The starting design is a 74-residue helical minibinder that rests two of its helices against a phage major tail protein of the TP901-1 family, from Methylobacteriaceae.

Target sequence: MAEAATLPFSGVSVKLESLTQAGTFEAPCGLTERSISFAKETNSVAIPDCANEDAAPFVARDVVSKSVTVNGKGVMARQSLARWRAAFEADIPVRIRIDIAATESGGHWEGLFHLTSFEVGAIRGERCTVTVALQSSGPVPFTPAP

Starting design: DELVDLLEEILERYAEEIREIDDEYGDLFEELFEEVKEEFRKAKWSDEEYDKNFDFVMRNARAIVEAFRRKDRQ

This is the structural model for those sequences.
């Protein structure tokens, strides 16, 4: 096995739950870049070396939280503007589904996210752009594909 | 049926309320929910499924309206 199998851009998608059909997820039109970050926050404690008090102490760490961040960039599609504004203006989370399309390891994450940043860029002579950031609120479990 | 007519009436009232605060978004609100009436009329749902979907739509619509109400109070 000399080469790794890779995923195309379309192999990772970020979808928002429809406002009118529960359980139906729709990808926003216009996003050309997207990223999903999974993170753990830890604390730290320096542990002194009682046998060598002049030595720098070692650090112990515990996990204190887990989070998921979704970032998206692209062009502002007219069809998507109302949905992004609805997500930002309503101070309740939106349900997000993140799909990985892979034959042997595919599946999805699903969870509640707040749209914490919604930026619209306008430069004369260019199409309007959109930049969004979403941060998880609560669990974001993974469900493997059958 | 009676639930669909009620849904339409409430959504129209919400759109007008939003339009008084943010005229442009009032039109967008109507666009977001434009197809709901036809979707409910065409659906072959049980009574329980109709109630569930009605509640889902209303929860989303109310969340949006309440956001604009909060902005107007500021």
């Amino acid at each position: 096995m000399a080469e790794a199998a890779t995923l195309p851009f379309s192999g990772v998608s970020v979808k928002l739950e429809s406002l009118t059909q529960a359980g139906t997820f729709e990808a926003p039109c216009g996003l050309t870049e997207r990223s999903i970050s999974f993170a753990k926050e830890t604390n730290s404690v320096a542990i002194p070396d009682c046998a060598n008090e002049d030595a720098a102490p070692f650090v112990a760490r515990d996990v204190v939280s887990k989070s998921v961040t979704v970032n998206g960039k692209g062009v502002m599609a007219r069809q998507s503007l109302a949905r992004w504004r609805a997500a930002f203006e309503a101070d309740i989370p939106v349900r997000i589904r993140i799909d990985i399309a892979a034959t042997e390891s595919g599946g999805h994450w699903e969870g509640l996210f707040h749209l914490t940043s919604f930026e619209v860029g306008a430069i004369r002579g260019e199409r309007c752009t959109v930049t969004v950031a979403l941060q998880s609120s609560g669990p974001v479990p993974f469900t493997p594909a059958p | 049926d009676e639930l669909v007519d009620l849904l339409e009436e409430i959504l129209e009232r919400y759109a007008e309320e939003i339009r008084e605060i943010d005229d442009e978004y009032g039109d967008l609100f109507e666009e977001l929910f434009e197809e709901v009436k036809e979707e409910f009329r065409k659906a072959k749902w049980s009574d329980e499924e109709y109630d569930k979907n009605f509640d889902f739509v209303m929860r989303n619509a109310r969340a949006i309206v309440e956001a604009f109400r909060r902005k107007d109070r500021q």

The binder's Leu32, Phe33, Val36 and Phe56 gather around Leu19 and Thr20 in a target loop. Its Tyr25, Leu28, Ile64, Ala67 and Phe68 line a target helix bearing Ala82, Ala86 and Glu89, while its Asp22, Arg70 and Lys71 form salt bridges with the target's Arg85, Asp91 and Glu89, respectively. All structures and binding changes here are computed, not measured. Each step mutates the working design, the best so far, and is compared with it.

What does glycine in place of Ala67 do?

Prediction: Computed binding goes up sharply, and Gly67 enters the working design. Alanine rested against the target's Glu89, which glycine only grazes, and the binder's Leu32 gains contact with the target's Arg83. Removing the methyl group may let the helices settle closer.

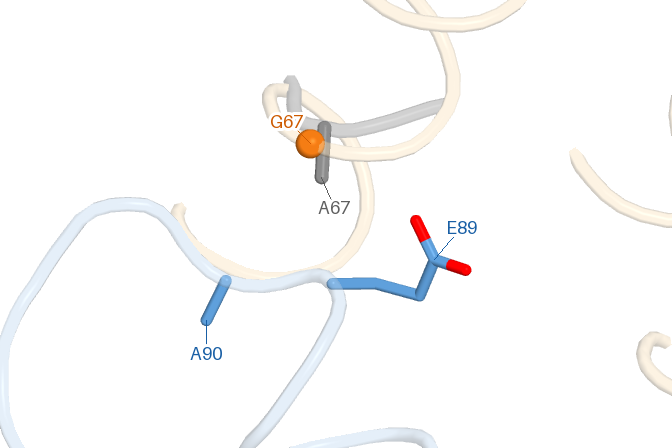
Glycine in place of Ala67 near Glu89 and Ala90, with the old side chain gray, the new one orange and target residues blue. Only one of the repeated predictions is pictured each time, with dashes for its possible hydrogen bonds; only those that persist from model to model count as bonds in the text.

What happens with arginine in place of Tyr50 and tyrosine in place of Phe56?

Prediction: The pair is expected to help, and both are kept. Neither residue at position 50 makes steady contact with the target. Tyr56 covers the target loop from Leu19 to Ala22, as phenylalanine did, losing contact with Glu17 but hydrogen-bonding to the Ser18 backbone. This step alone cannot divide the credit.

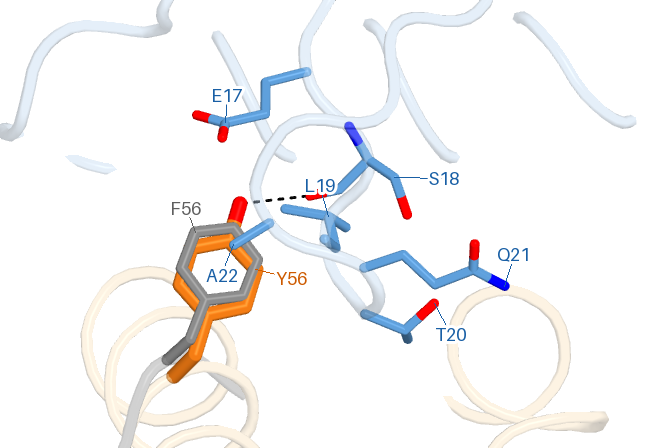
Tyrosine in place of Phe56 beside the target's Glu17 to Ala22.

How does the design fare with aspartate in place of Tyr56 and lysine in place of Ile64?

Prediction: It is a much poorer predicted binder, with no reliable placement on the target, and is dropped. Tyr56 covered the target loop and Ile64 met the target's Ala86. Charges probably suit these largely nonpolar contacts badly, though either mutation could be responsible.

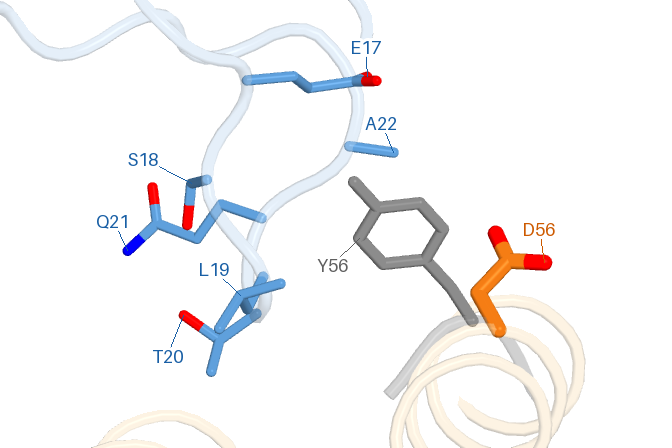
Aspartate in place of Tyr56, laid onto the earlier pose beside the target's Glu17 to Ala22.

What about arginine in place of Asp22 and glutamate in place of Leu32?

Prediction: Computed binding goes far down, leaving the pose uncertain, and neither is kept. Asp22 paired with the target's Arg85, which arginine could repel. Leu32 nestled among the target's Leu19, Ala82 and Arg83, where burying a carboxylate is probably costly.

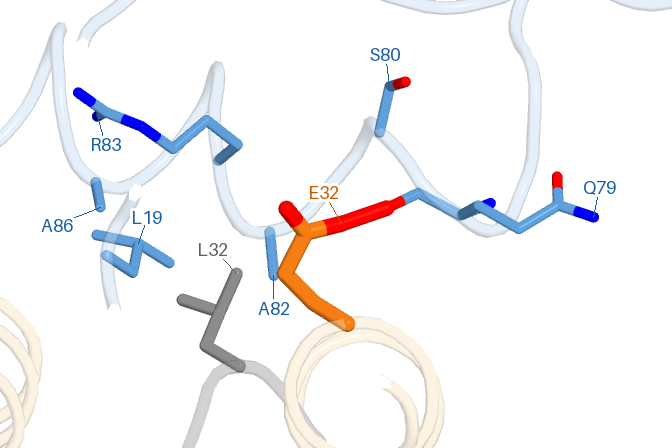
Glutamate in place of Leu32 near the target's Leu19, Ala82 and Arg83.

What follows from lysine in place of Tyr25 and alanine in place of Leu28?

Prediction: These are predicted to destabilize the complex severely and are discarded. No dependable pose emerges. Tyr25 lay against the target's Ala82 and Arg85 and hydrogen-bonded to that helix's backbone, while Leu28 touched Leu81 and Ala82. Losing both ring and branched chain plausibly strips away too much cover.

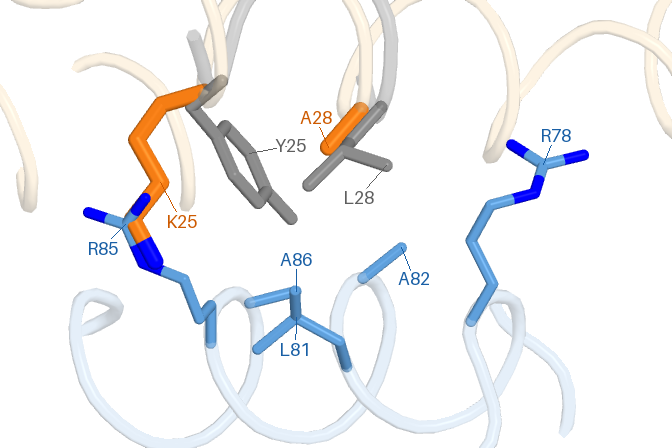
Lysine in place of Tyr25 and alanine in place of Leu28, laid onto the earlier pose near the target's Leu81, Ala82 and Arg85.

What is the effect of phenylalanine in place of Glu31 and leucine in place of Phe68?

Prediction: Computed binding is about unchanged, and the working design stands. Phe31 trades a salt bridge with the target's Arg78 for contact with Arg78 and Gln79. Leu68 only brushes the target's Arg85 and Glu89, whereas phenylalanine pressed on Glu89. The binder's Tyr25 loses its backbone hydrogen bonds, while its Glu39 and Phe40 reach the target's Thr20, so gains may offset losses.

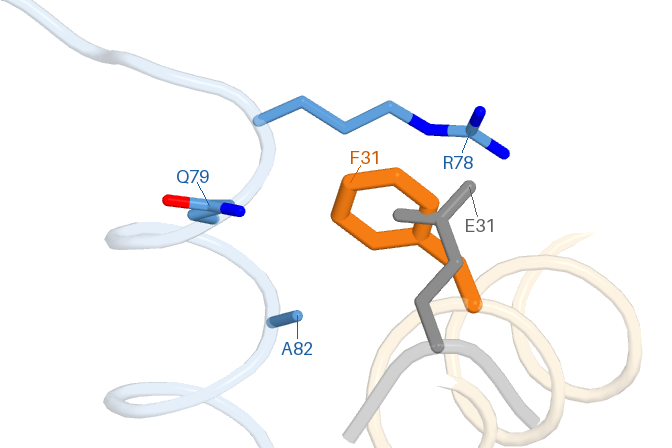
Phenylalanine in place of Glu31 near the target's Arg78, Gln79 and Ala82.

How does histidine in place of Phe68 compare?

Prediction: It is expected to hurt and is left out. Histidine hardly reaches the target's Glu89, and the binder's Tyr25 again loses its hydrogen bonds to the target's Ala82 and Ala86. The smaller, more polar ring seems to cover this spot less well.

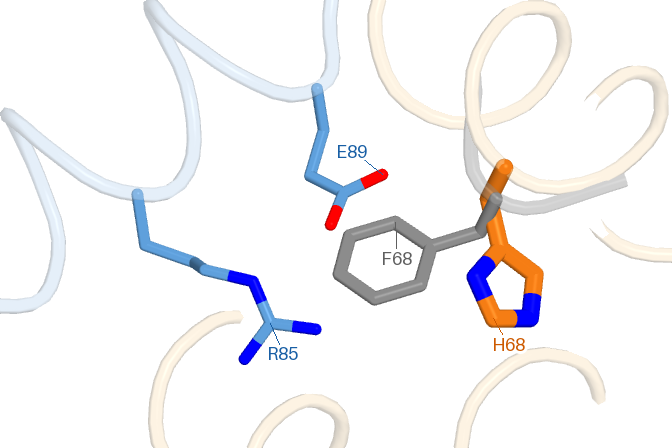
Histidine in place of Phe68 near the target's Arg85 and Glu89.

What comes of leucine in place of Ile64 and aspartate in place of Phe68?

Prediction: Computed binding goes down steeply, so both are dropped. Leu64 only skims the target's Ala86, which isoleucine rested on, and Asp68 has no lasting target contact. The pose shifts, breaking the bridge from the binder's Asp22 to the target's Arg85. The target's Glu89 may repel aspartate.

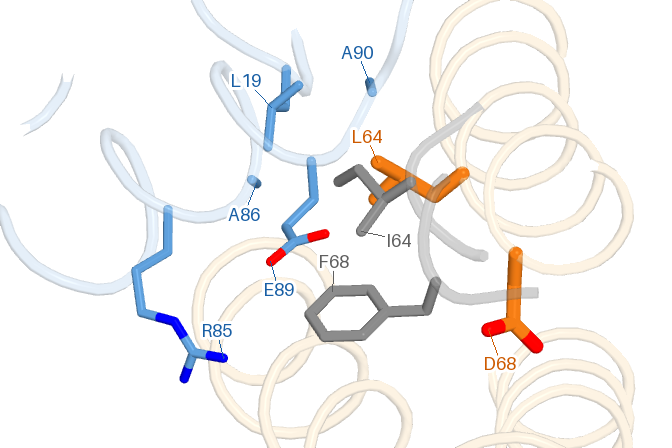
Leucine in place of Ile64 and aspartate in place of Phe68 near the target's Ala86, Glu89 and Ala90.

What do valine in place of Leu32 and glutamine in place of Lys71 do?

Prediction: They make a far poorer predicted binder, with no trustworthy pose, and are not kept. Valine may be too short to span the target's Leu19, Ala82 and Arg83 as leucine did. Neutral glutamine cannot reproduce the salt bridge from Lys71 to the target's Glu89.

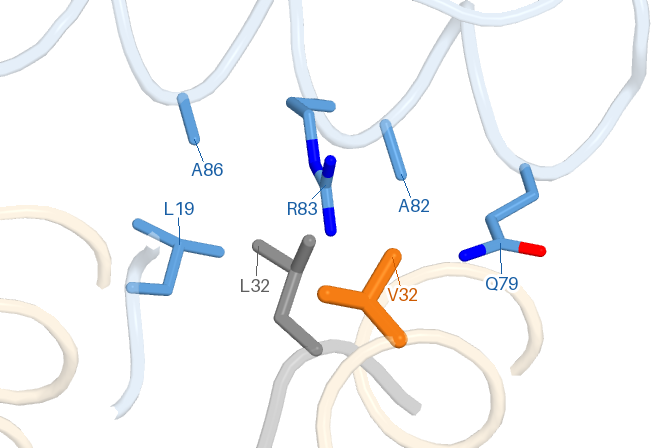
Valine in place of Leu32 near the target's Leu19, Ala82 and Arg83.

What about histidine in place of Gly67 and tyrosine in place of Phe68?

Prediction: The pair is expected to hurt badly and is discarded. The binder's placement becomes unclear. Both original residues faced the target's Glu89. Since glycine outperformed even alanine at 67, crowding by histidine is plausible, although tyrosine may contribute.

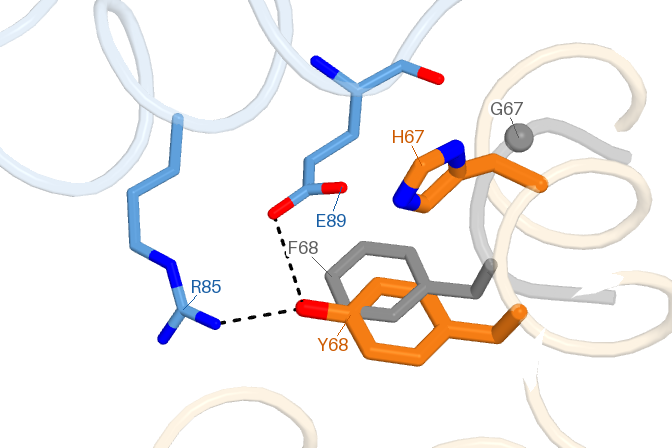
Histidine in place of Gly67 and tyrosine in place of Phe68 near the target's Arg85 and Glu89.

What happens with asparagine in place of Glu31 and leucine in place of Phe68?

Prediction: Computed binding goes down, and the working design stays. Asn31 loses the bridge to the target's Arg78 and just grazes Ala82, while Leu68 meets Glu89 and Ala90 in a shifted pose. Leu68 was tolerated alongside Phe31, so the difference appears to lie at position 31.

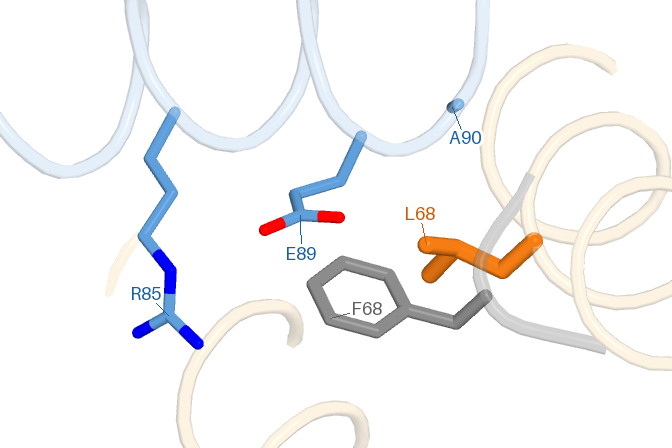
Leucine in place of Phe68 near the target's Arg85, Glu89 and Ala90.

How do aspartate in place of Glu31 and glutamine in place of Phe68 fare?

Prediction: They are predicted to destabilize the complex greatly, and neither is retained. Asp31 preserves the bridge to the target's Arg78, but Gln68 scarcely meets Glu89 and the binder's Tyr25 loses its backbone hydrogen bonds. A polar residue at 68 is the likelier cause.

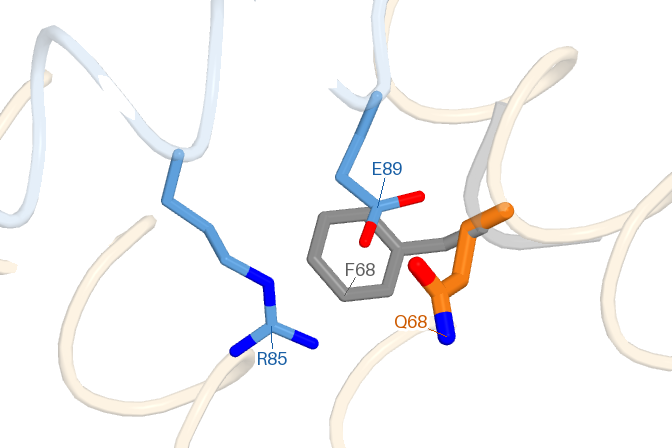
Glutamine in place of Phe68 near the target's Arg85 and Glu89.

What does phenylalanine in place of Tyr56 do?

Prediction: Computed binding holds about level, and Tyr56 stays. Phenylalanine gives up the hydrogen bond to the target's Ser18 but covers Leu19 to Ala22 and touches Glu17. The ring apparently matters more than the hydroxyl. This also points to Arg50 for the earlier gain, which its contacts do not explain.

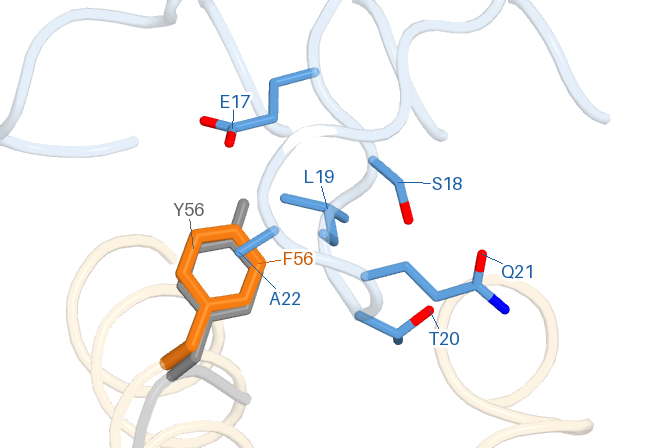
Phenylalanine in place of Tyr56 beside the target's Glu17 to Ala22.

And lysine in place of Tyr56?

Prediction: This is a much poorer predicted binder and is set aside. Lysine still lies along the target loop and adds a salt bridge to Glu17, but loses the Ser18 hydrogen bond. The binder's Tyr25 and Leu28 also lose contact with the target's Ala82. A charge pair seems a poor substitute for a broad, flat ring.

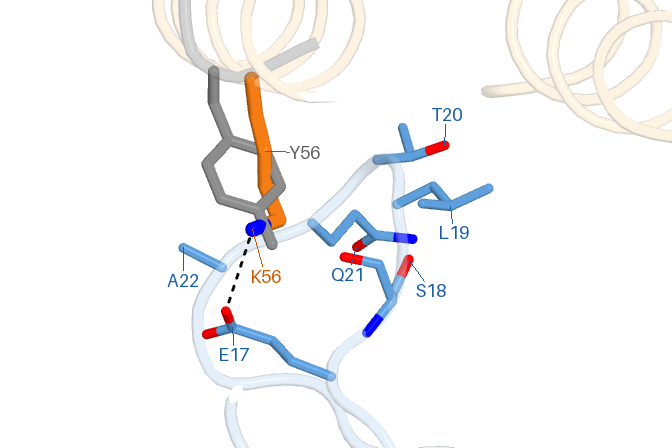
Lysine in place of Tyr56 beside the target's Glu17 to Ala22.

What follows from arginine in place of Tyr56 and tyrosine in place of Lys71?

Prediction: Computed binding goes down heavily, with no credible pose, and both are dropped. Together they remove the aromatic ring over the target loop and the salt bridge to the target's Glu89. Either loss could matter.

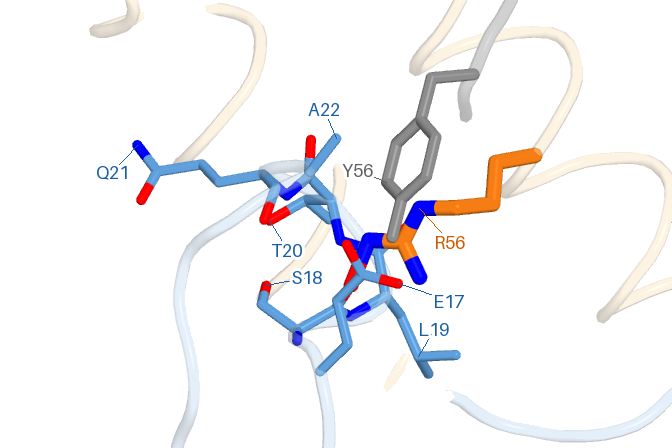
Arginine in place of Tyr56 beside the target's Glu17 to Ala22.

What is the effect of leucine in place of Glu31?

Prediction: It is expected to hurt, so Glu31 remains. Leucine touches the target's Arg78 and Gln79 but cannot form the salt bridge, and the binder's Phe33 loses contact with the target's Leu19 and Thr20. The new contacts apparently fail to repay those losses.

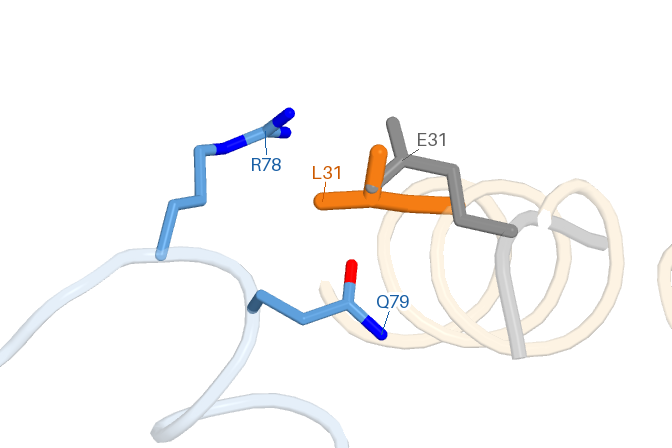
Leucine in place of Glu31 near the target's Arg78 and Gln79.

What about isoleucine in place of Leu28 and phenylalanine in place of Glu39?

Prediction: The pair is predicted to destabilize the complex strongly and is not kept. Ile28 holds on to the target's Ala82 but loses Leu81. Phe39 still touches the target's Gln21, without glutamate's hydrogen bond. The binder's Leu32 also loses the target's Arg83, suggesting a looser fit along this helix.

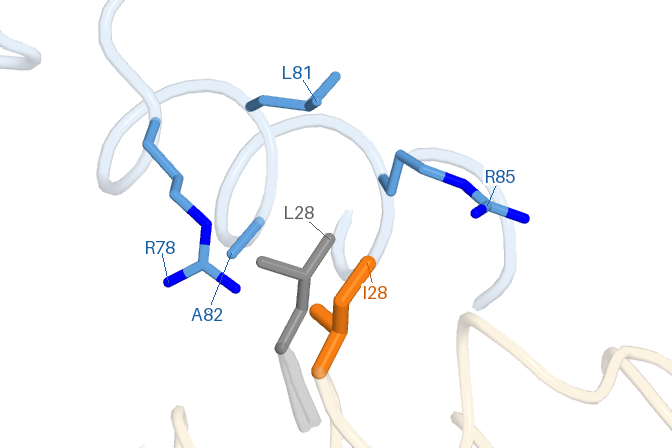
Isoleucine in place of Leu28 near the target's Leu81 and Ala82.

What happens with threonine in place of Val57 and threonine in place of Ala63?

Prediction: Computed binding goes up, and both join the working design. Valine rested on the target's Thr20, whereas the similarly sized Thr57 hydrogen-bonds to the Leu19 backbone. Thr63 meets the target's Ile92, as alanine did. The pose shifts: the binder's Tyr25 now hydrogen-bonds to the target's Glu89, and its Asp22 leaves Arg85. The new bonds may help, but neither mutation is tested alone.

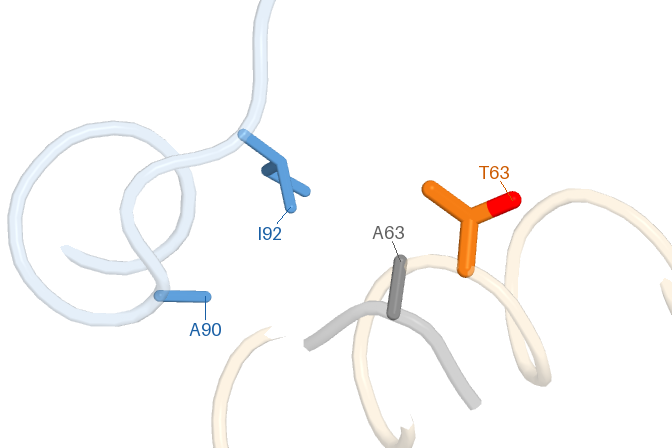
Threonine in place of Ala63 near the target's Ala90 and Ile92.

What do glutamine in place of Glu35 and tyrosine in place of Ile64 do?

Prediction: Computed binding is essentially unchanged, and neither is adopted. Gln35 makes fuller contact with the target's Gln79, and Tyr64 touches Ala86 as well as Ile92. The binder's Lys71 gains a bridge to the target's Asp91, but its Tyr25 loses the Glu89 hydrogen bond, perhaps canceling the gains.

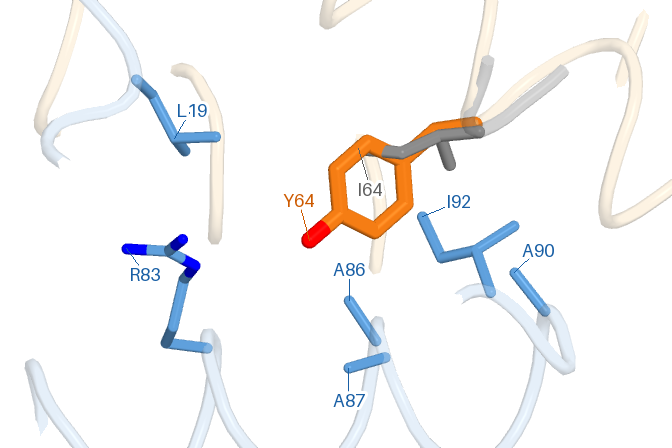
Tyrosine in place of Ile64 near the target's Ala86, Ala90 and Ile92.

The best design carries Arg50, Tyr56, Thr57, Thr63 and Gly67. It is a far better predicted binder than the start, with a confidently modelled interface.

Final design: DELVDLLEEILERYAEEIREIDDEYGDLFEELFEEVKEEFRKAKWSDEERDKNFDYTMRNARTIVEGFRRKDRQ

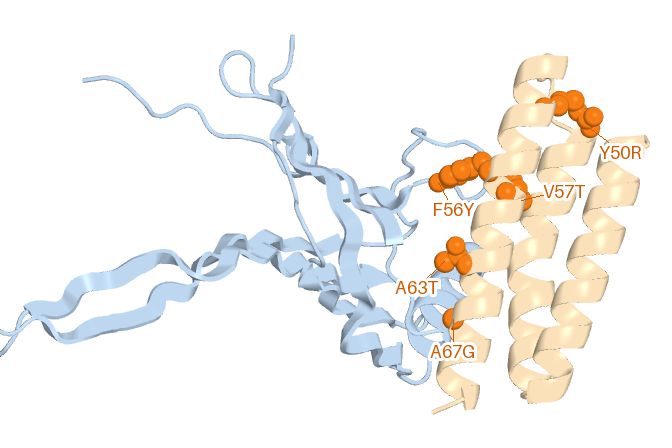
The whole final complex, with the target pale blue, the binder pale orange and side chains that differ from the start as orange spheres.

Over the target's Leu19 to Ala22, the predictions favor an aromatic ring at binder position 56, with Thr57 and Asn60 hydrogen-bonding to the loop backbone and Glu39 to Thr20 and Gln21. Along the target helix they favor keeping Tyr25 and the leucines at 28 and 32, although these are only changed in paired mutations. Glutamate at 31 does better than leucine. Near the target's Glu89 they favor glycine at 67, a large nonpolar side chain at 68, preferably phenylalanine, and lysine at 71, while Thr63 and Ile64 cover the target's Ile92. They disfavor charges at 56, polar residues at 68 and, less certainly, bulk at 67 or charged or shortened side chains at 32.